# Substitutions in a minibinder against a Rotaria pentatricopeptide repeat protein

The surface covered by the binder was largely helical, with nonpolar, polar and charged side chains, and belonged to a pentatricopeptide repeat-containing protein from Rotaria, or possibly one domain of it. Every structure and effect described here was predicted, and none rests on measurement.

Target sequence: MCDKVLGLFEEITLNLSDVSYTIIFNACAQVSIDRAMKIGRKLLNQIHKNFLNDNKLLTSAINMLMRFGDVSSAENLFQMIQKKNIITYGTMMNGYNINNEPLKSLKLFEDMKRDDINADAIVLIILIGACARIEKSNKRDHAGLDKSLEKEEATSFEFVI

Starting binder, 63 residues: SLLKQFKKYYKITKSPKIKKMFKEVIKLLEKDGDYDPDDGVLSIIKKDIAKDLKKYFGEEEEE

Structure prediction before any mutation:
């Protein structure tokens, strides 16, 4: 069933709008099974270069790639976005969290602040998730560094507030 | 729902710094509401965040 529907979309790709790609990428991200990953990547490769200035489309593709575990491709798309906004940064930061790279999420937050983009509730929530993942990683290591890393995490978040 | 979850975790969180973070999030969520414009990406991200909050902060006191 899904193959036939997506195959029909591929047959009419010349008329696909940026909204249609956005909807499909978000659907693929929600399902996150091998078949959806294959279809989502195939459609991403078909995107005309004129659509690469559409931040909403690129953000949906980034979110899809991050949920597939493809951080490198998501980073490449993120670099293509000329005018990043709060949703663009939040999507990347959440993507780093779900791929167990929360330190990159914190670093990206510093970049967001440097660009004079103020955090909203969603970004702050994403930061809390990054801090929590760092704390869990320290517990698994059983190293004496747990308190040092926890202290650095809390200090970084304190600058947000 | 996120608002209810953050109010719950605010009460049980021991760290003063994390309580301050939760307080700011609660303040923004009350001001902007429980964000539900139909933005598909934000909806997916909210779901991820809710799972993380329960996993990492809910395990201290199970419901």
């Amino acid at each position: 069933m899904c193959d036939k529907v997506l195959g029909l979309f591929e047959e009419i790709t010349l008329n696909l709008s940026d909204v249609s790609y956005t909807i499909i990428f978000n659907a693929c991200a929600q399902v996150s099974i091998d078949r959806a990953m294959k279809i989502g990547r195939k459609l991403l490769n078909q995107i005309h270069k004129n659509f690469l200035n559409d931040n909403k489309l690129l953000t949906s593709a980034i979110n899809m790639l991050m949920r597939f575990g493809d951080v490198s491709s998501a980073e490449n798309l993120f670099q293509m976005i000329q005018k990043k906004n709060i949703i663009t940064y939040g999507t990347m930061m959440n993507g780093y969290n779900i791929n167990n790279e929360p330190l990159k999420s914190l670093k990206l937050f510093e970049d967001m602040k440097r660009d004079d983009i103020n955090a909203d509730a969603i970004v702050l929530i994403i930061l809390i998730g990054a801090c929590a993942r760092i704390e869990k990683s320290n517990k698994r290591d059983h190293a004496g560094l747990d308190k040092s890393l926890e202290k650095e995490e809390a200090t970084s978040f304190e600058f947000v507030i | 729902s996120l608002l209810k979850q953050f109010k719950k975790y605010y009460k049980i969180t021991k760290s003063p710094k994390i309580k301050k973070m939760f307080k700011e999030v609660i303040k923004l969520l009350e001001k902007d509401g429980d964000y539900d414009p139909d933005d598909g990406v934000l909806s997916i991200i909210k779901k991820d965040i809710a799972k993380d909050l329960k996993k990492y902060f809910g395990e201290e006191e199970e419901e």

The starting binder could not be placed reliably on the target. Each candidate was made from, and compared with, the best design so far. Substitutions always refer to the binder.

## p.Val25Ala and p.Ile44Gln

Together, p.Val25Ala and p.Ile44Gln made predicted binding stronger, and both were carried forward. The binder now had a defined position. Ala25 in helix 2 rested against target Ala121, Leu124 and Ile125, while Gln44 in helix 3 hydrogen-bonded to target Asn63, Arg67 and the Asn26 backbone. Either substitution could have been responsible.

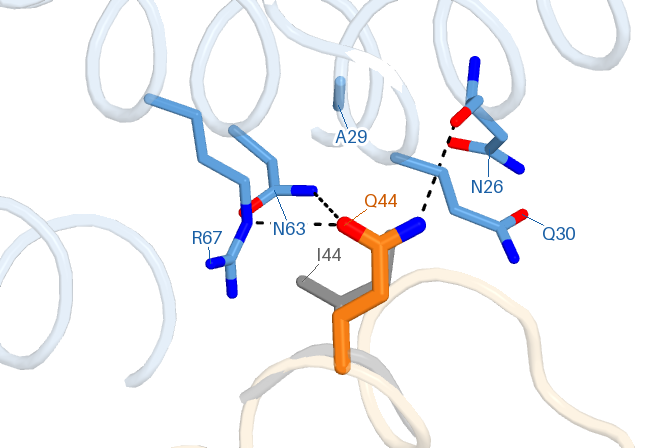
Binder p.Ile44Gln near target Asn26, Asn63 and Arg67, with the old side chain gray, the new one orange and target residues blue. These views use one predicted model apiece and draw its polar contacts as dashes; the text follows the consensus of the predictions, so the two can differ.

## p.Lys17Glu and p.Phe57Tyr

Predicted binding was weaker with p.Lys17Glu and p.Phe57Tyr. In helix 2, Glu17 lay against target Phe157, which lysine had only grazed. In helix 3, Tyr57 kept phenylalanine's contacts with target Ile128 and Ala132 and added a hydrogen bond to the Ile128 backbone. These contacts did not explain the decline.

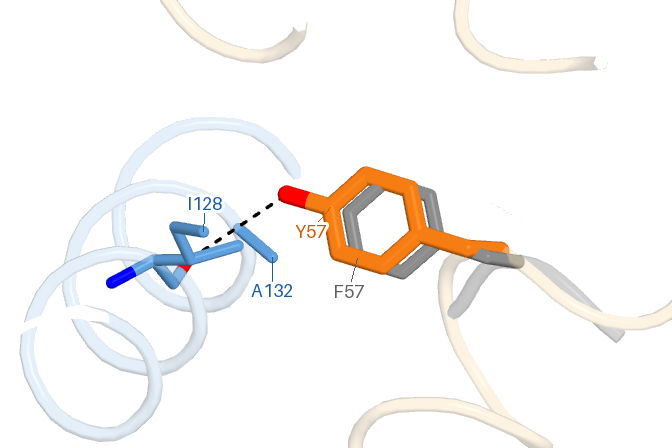
Binder p.Phe57Tyr beside target Ile128 and Ala132.

## p.Lys20Gly and p.Gln44Met

The pair p.Lys20Gly and p.Gln44Met left predicted binding about the same and was not kept. Position 20 made no lasting contact before or after. Met44 exchanged glutamine's side-chain hydrogen bonds for packing against target Asn26, Ala29, Gln30 and Arg67, keeping its backbone bond to Arg67. Packing may therefore have compensated for the lost polar interactions.

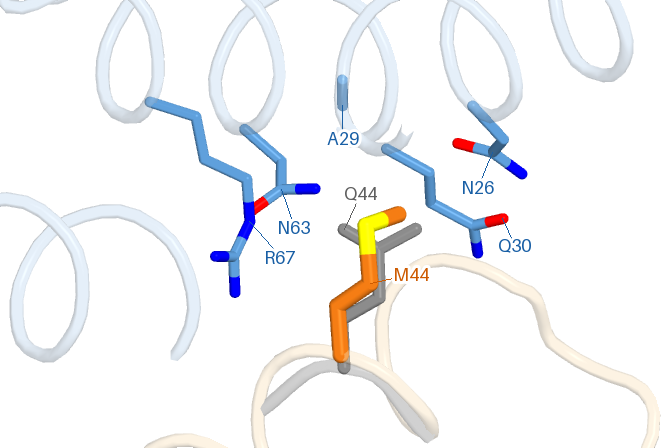
Binder p.Gln44Met among target Asn26, Ala29, Gln30, Asn63 and Arg67.

## p.Met21Tyr

With p.Met21Tyr in helix 2, predicted binding was essentially unchanged, and methionine stayed. The ring preserved contact with target Leu127 and Ile128 and reached Cys131 and Val160 instead of Phe157. Binder Ser15 and Tyr56 gained hydrogen bonds to target Glu135, but binder Phe22 and Ala25 lost touch with target Ile125, possibly offsetting the gains.

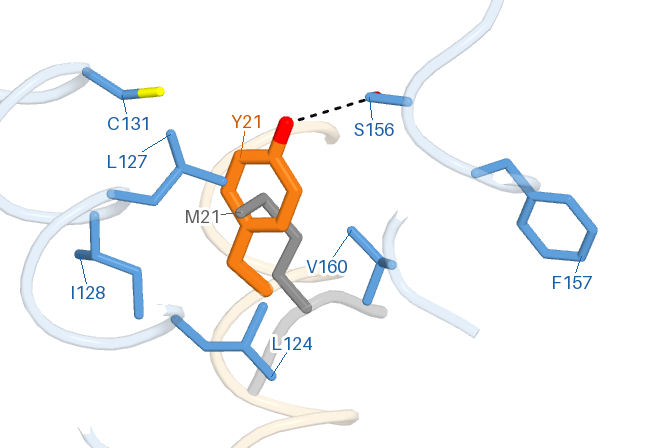
Binder p.Met21Tyr with target Leu127, Ile128, Cys131, Phe157 and Val160.

## p.Phe57Ala

The substitution p.Phe57Ala gave weaker predicted binding. Phenylalanine had covered target Ile128 and Ala132, and without it the binder's placement became uncertain. A methyl group was probably too small to cover that nonpolar patch.

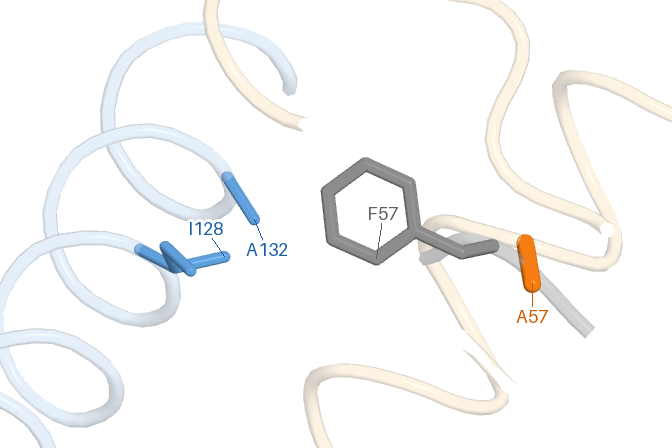
Binder p.Phe57Ala next to target Ile128 and Ala132.

## p.Gln44Pro

Predicted binding became weaker after p.Gln44Pro. No dependable arrangement replaced the one in which glutamine bonded to target Asn26, Asn63 and Arg67. Proline lacks the reach of glutamine or methionine and may also have distorted helix 3 at this point.

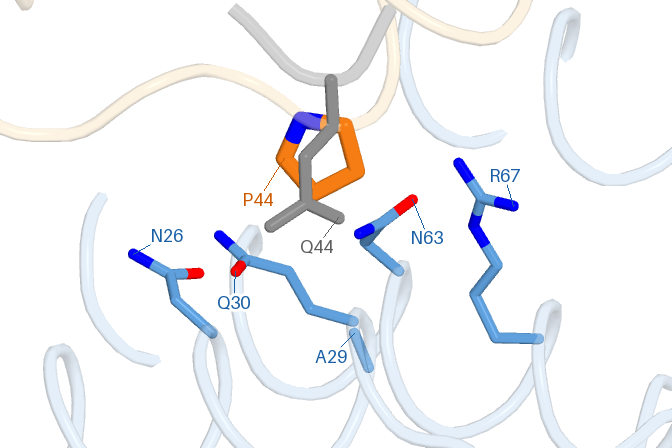
Binder p.Gln44Pro facing target Asn26, Asn63 and Arg67.

## p.Met21Glu and p.Leu28Met

Combining p.Met21Glu with p.Leu28Met in helix 2 led to weaker predicted binding and an unresolved complex. Met21 had contacted target Leu127, Ile128 and Phe157, and Leu28 had met target Asp120, Ala121 and Leu124. Burying a carboxylate at position 21 was a plausible cost, although the two effects could not be separated.

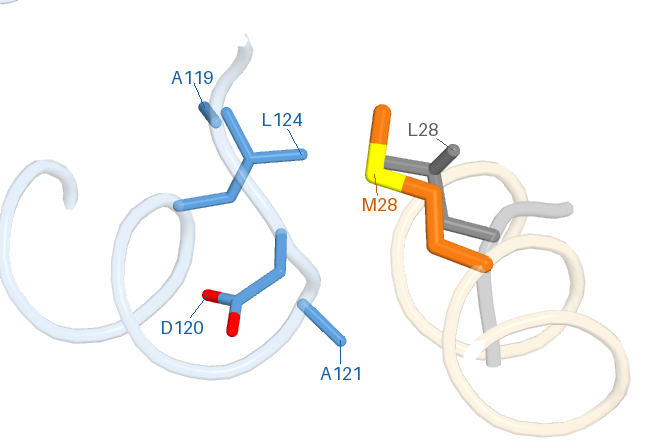
Binder p.Leu28Met near target Asp120, Ala121 and Leu124.

## p.Ile18Asp and p.Asp48Ser

A candidate carrying p.Ile18Asp and p.Asp48Ser showed far weaker predicted binding and could not be positioned with confidence. Ile18 in helix 2 had brushed target Ile128 and Cys131. Asp48 in helix 3 had formed a salt bridge with target Arg67 and a hydrogen bond with Asn94. Adding charge beside a nonpolar surface and removing a charge pair could both have contributed.

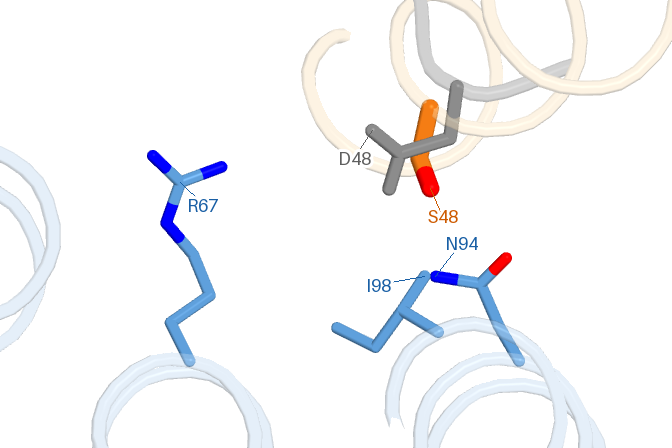
Binder p.Asp48Ser with target Arg67, Asn94 and Ile98.

## p.Leu28Tyr

On its own, p.Leu28Tyr made predicted binding weaker. Leucine had fitted against target Asp120, Ala121 and Leu124, whereas tyrosine yielded no trustworthy model of the complex. The site may have suited leucine's compact, branched shape better than a longer side chain.

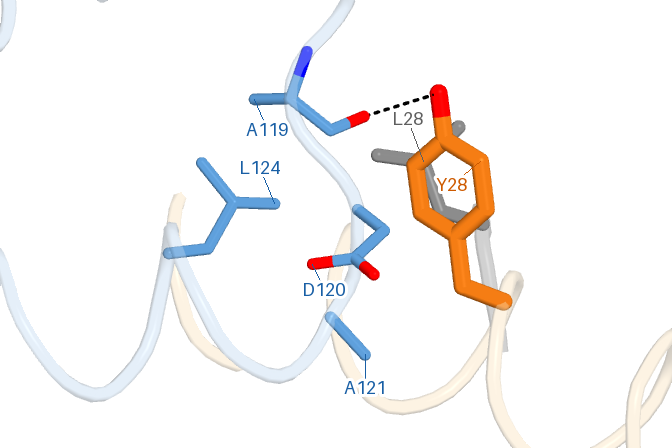
Binder p.Leu28Tyr beside target Asp120, Ala121 and Leu124.

## p.Asp48Glu

Weaker predicted binding followed p.Asp48Glu, and the binding mode became unclear. The negative charge remained, but the extra methylene may have misaligned the carboxylate that had engaged both target Arg67 and Asn94. Charge alone appeared insufficient here.

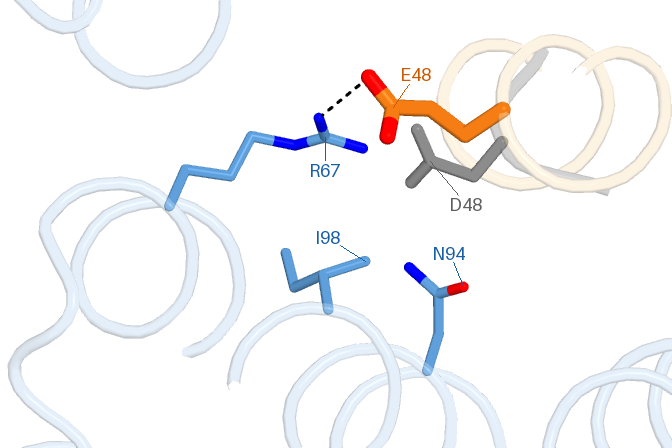
Binder p.Asp48Glu near target Arg67, Asn94 and Ile98.

## p.Phe6Tyr

In helix 1, p.Phe6Tyr produced stronger predicted binding and was retained. Both rings leaned on target Ile125, and the added hydroxyl made no identified hydrogen bond to the target. The reason for the gain was not evident from the contacts.

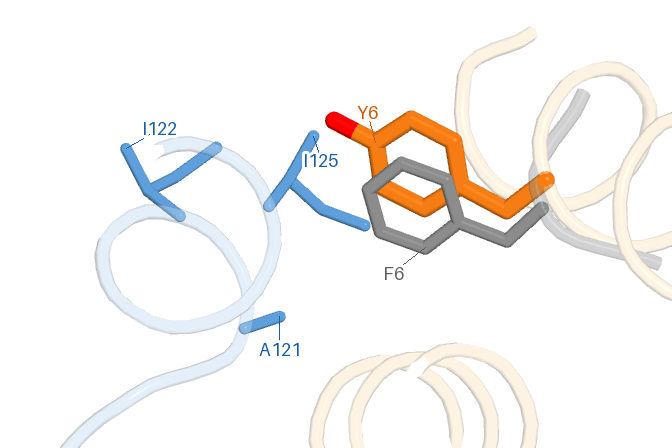
Binder p.Phe6Tyr with target Ala121, Ile122 and Ile125.

## p.Phe22Glu and p.Lys47Gln

For p.Phe22Glu with p.Lys47Gln, predicted binding was much weaker, with no reliable placement. Phe22 in helix 2 had covered target Ile125 and Ile128, whereas Lys47 in helix 3 had no persistent partner. The charge introduced against the isoleucines was the likelier cause, though it was not tested alone.

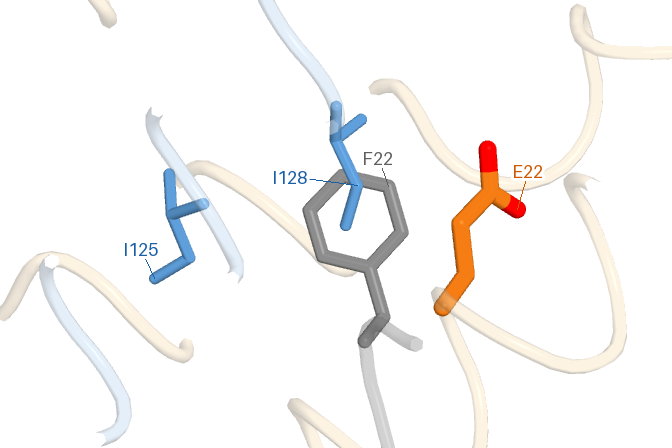
Binder p.Phe22Glu facing target Ile125 and Ile128.

## p.Met21Leu

Predicted binding was stronger with p.Met21Leu, which joined the best design so far. Leucine kept methionine's contacts with target Leu127 and Ile128 and added Phe159. Binder Ser15 and Tyr56 gained hydrogen bonds to target Glu135, but these had also appeared with Tyr21, without net benefit. Leucine's fit in the hydrophobic site was thus the more plausible explanation.

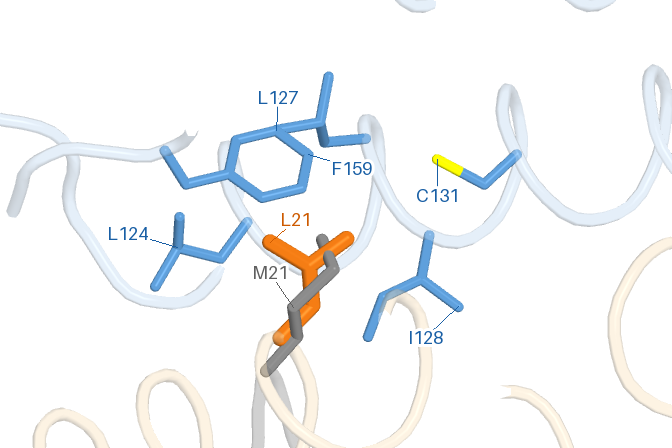
Binder p.Met21Leu among target Leu127, Ile128 and Phe159.

## p.Leu42Pro and p.Glu62Asn

Introducing p.Leu42Pro and p.Glu62Asn made little difference to predicted binding, and neither was adopted. Position 42 in helix 3 shifted from target Ile122 to Thr59, while binder Val41 left target Thr59, Ser60 and Asn63 for Ile122. The neighbours seemed to trade roles. Loop position 62 had no regular target contact in either form.

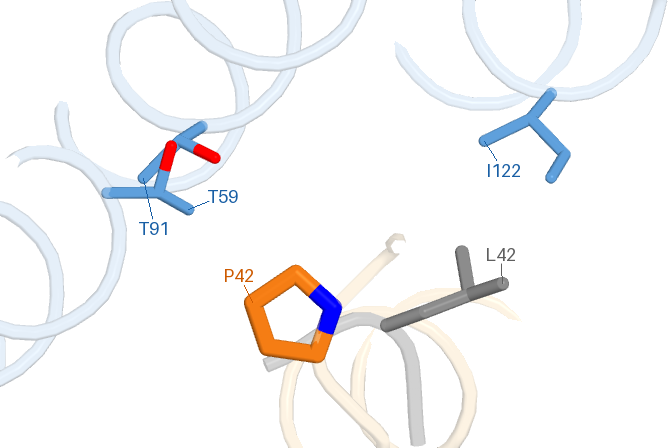
Binder p.Leu42Pro near target Thr59, Thr91 and Ile122.

## p.Asp48Val

With p.Asp48Val, predicted binding was weaker. Valine still touched target Ile98 but lost the salt bridge to Arg67 and the hydrogen bond to Asn94. Alongside the serine and glutamate candidates, this suggested that both aspartate's charge and its length mattered.

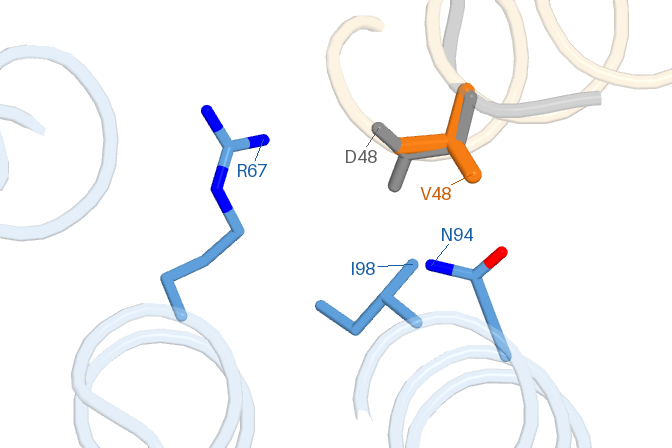
Binder p.Asp48Val beside target Arg67, Asn94 and Ile98.

## p.Tyr6Arg and p.Ala25Pro

The substitutions p.Tyr6Arg and p.Ala25Pro resulted in far weaker predicted binding and an ill-defined complex. Tyr6 had contacted target Ile125, and Ala25 had met target Leu124 and Ile125. Either a charge near this nonpolar patch or a proline within helix 2 might have disrupted it.

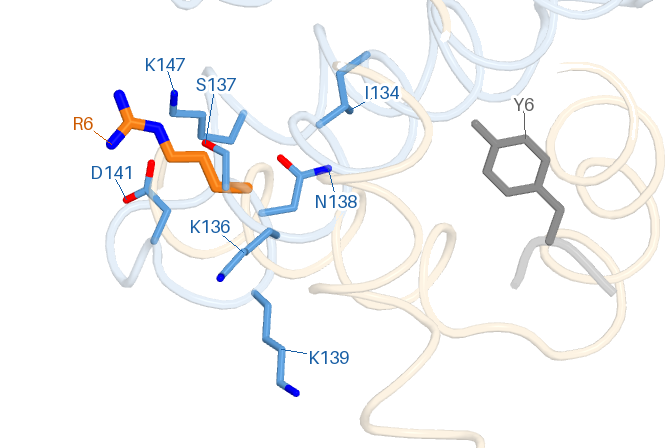
Binder p.Tyr6Arg, overlaid on the earlier design's pose, with target residues including Ile134, Lys136, Ser137 and Asn138.

## p.Asp34Tyr and p.Leu42Val

Predicted binding held roughly level with p.Asp34Tyr and p.Leu42Val, so the pair was set aside. Neither residue at loop position 34 engaged the target consistently. The shorter Val42 lost leucine's contact with target Ile122, which again appeared dispensable.

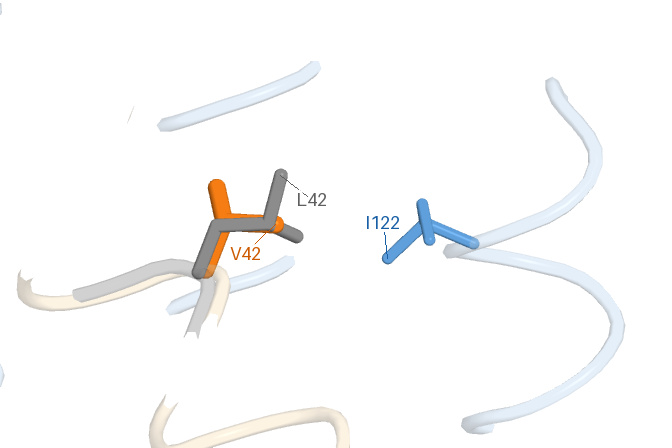
Binder p.Leu42Val near target Ile122.

## p.Leu53Met and p.Tyr56Phe

In helix 3, p.Leu53Met and p.Tyr56Phe gave stronger predicted binding, and both were kept. Met53 settled against target Ile125 and Ile128, which leucine had scarcely reached. Phe56 gave up tyrosine's hydrogen bond to target Glu135, stayed on Ala132 and added contact with Arg133. Binder Phe57 also regained target Ile128. Fuller packing probably outweighed the lost bond, but neither substitution was isolated.

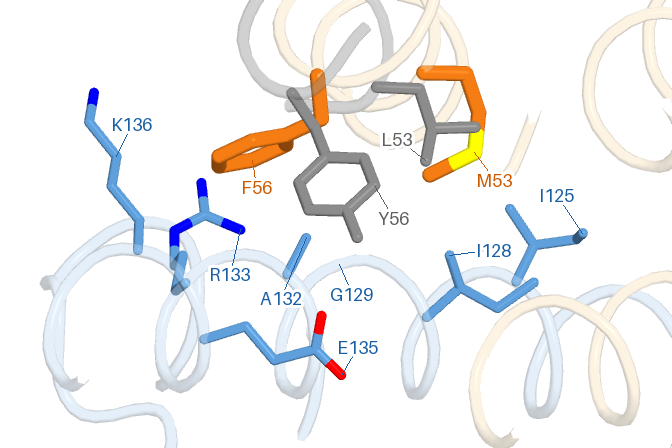
Binder p.Leu53Met and p.Tyr56Phe with target Ile125, Ile128, Ala132, Arg133 and Glu135.

## The resulting design

The best design overall carried p.Phe6Tyr, p.Met21Leu, p.Val25Ala, p.Ile44Gln, p.Leu53Met and p.Tyr56Phe. Its predicted binding was far stronger than that of the starting binder, and its interface was modelled with confidence.

Final binder: SLLKQYKKYYKITKSPKIKKLFKEAIKLLEKDGDYDPDDGVLSQIKKDIAKDMKKFFGEEEEE

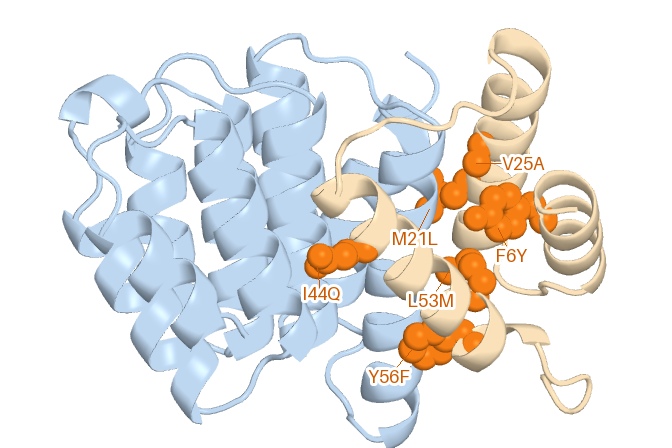
The final complex, with the target pale blue, the binder pale orange and side chains differing from the start as orange spheres.

## What the predictions favored

The predictions favored hydrophobic coverage of the target helix bearing Leu124, Ile125, Leu127, Ile128 and Ala132. The binder supplied this through aromatic rings at positions 6, 22, 56 and 57, leucine at 21, a small alanine at 25 and methionine at 53, with Leu28 covering adjacent target Ala121. On the polar side, aspartate was the preferred residue at binder position 48, pairing with target Arg67 and Asn94. Position 44 accepted a long, unbranched side chain, either glutamine or methionine, while position 42 was permissive.

The predictions disfavored replacing binder Asp48, shrinking Phe57, enlarging Leu28 and placing proline at 44. Proline at 25 and charges at 6, 18, 21 or 22 also seemed best avoided, although these were examined only in pairs. Additional hydrogen bonds did not by themselves ensure stronger predicted binding.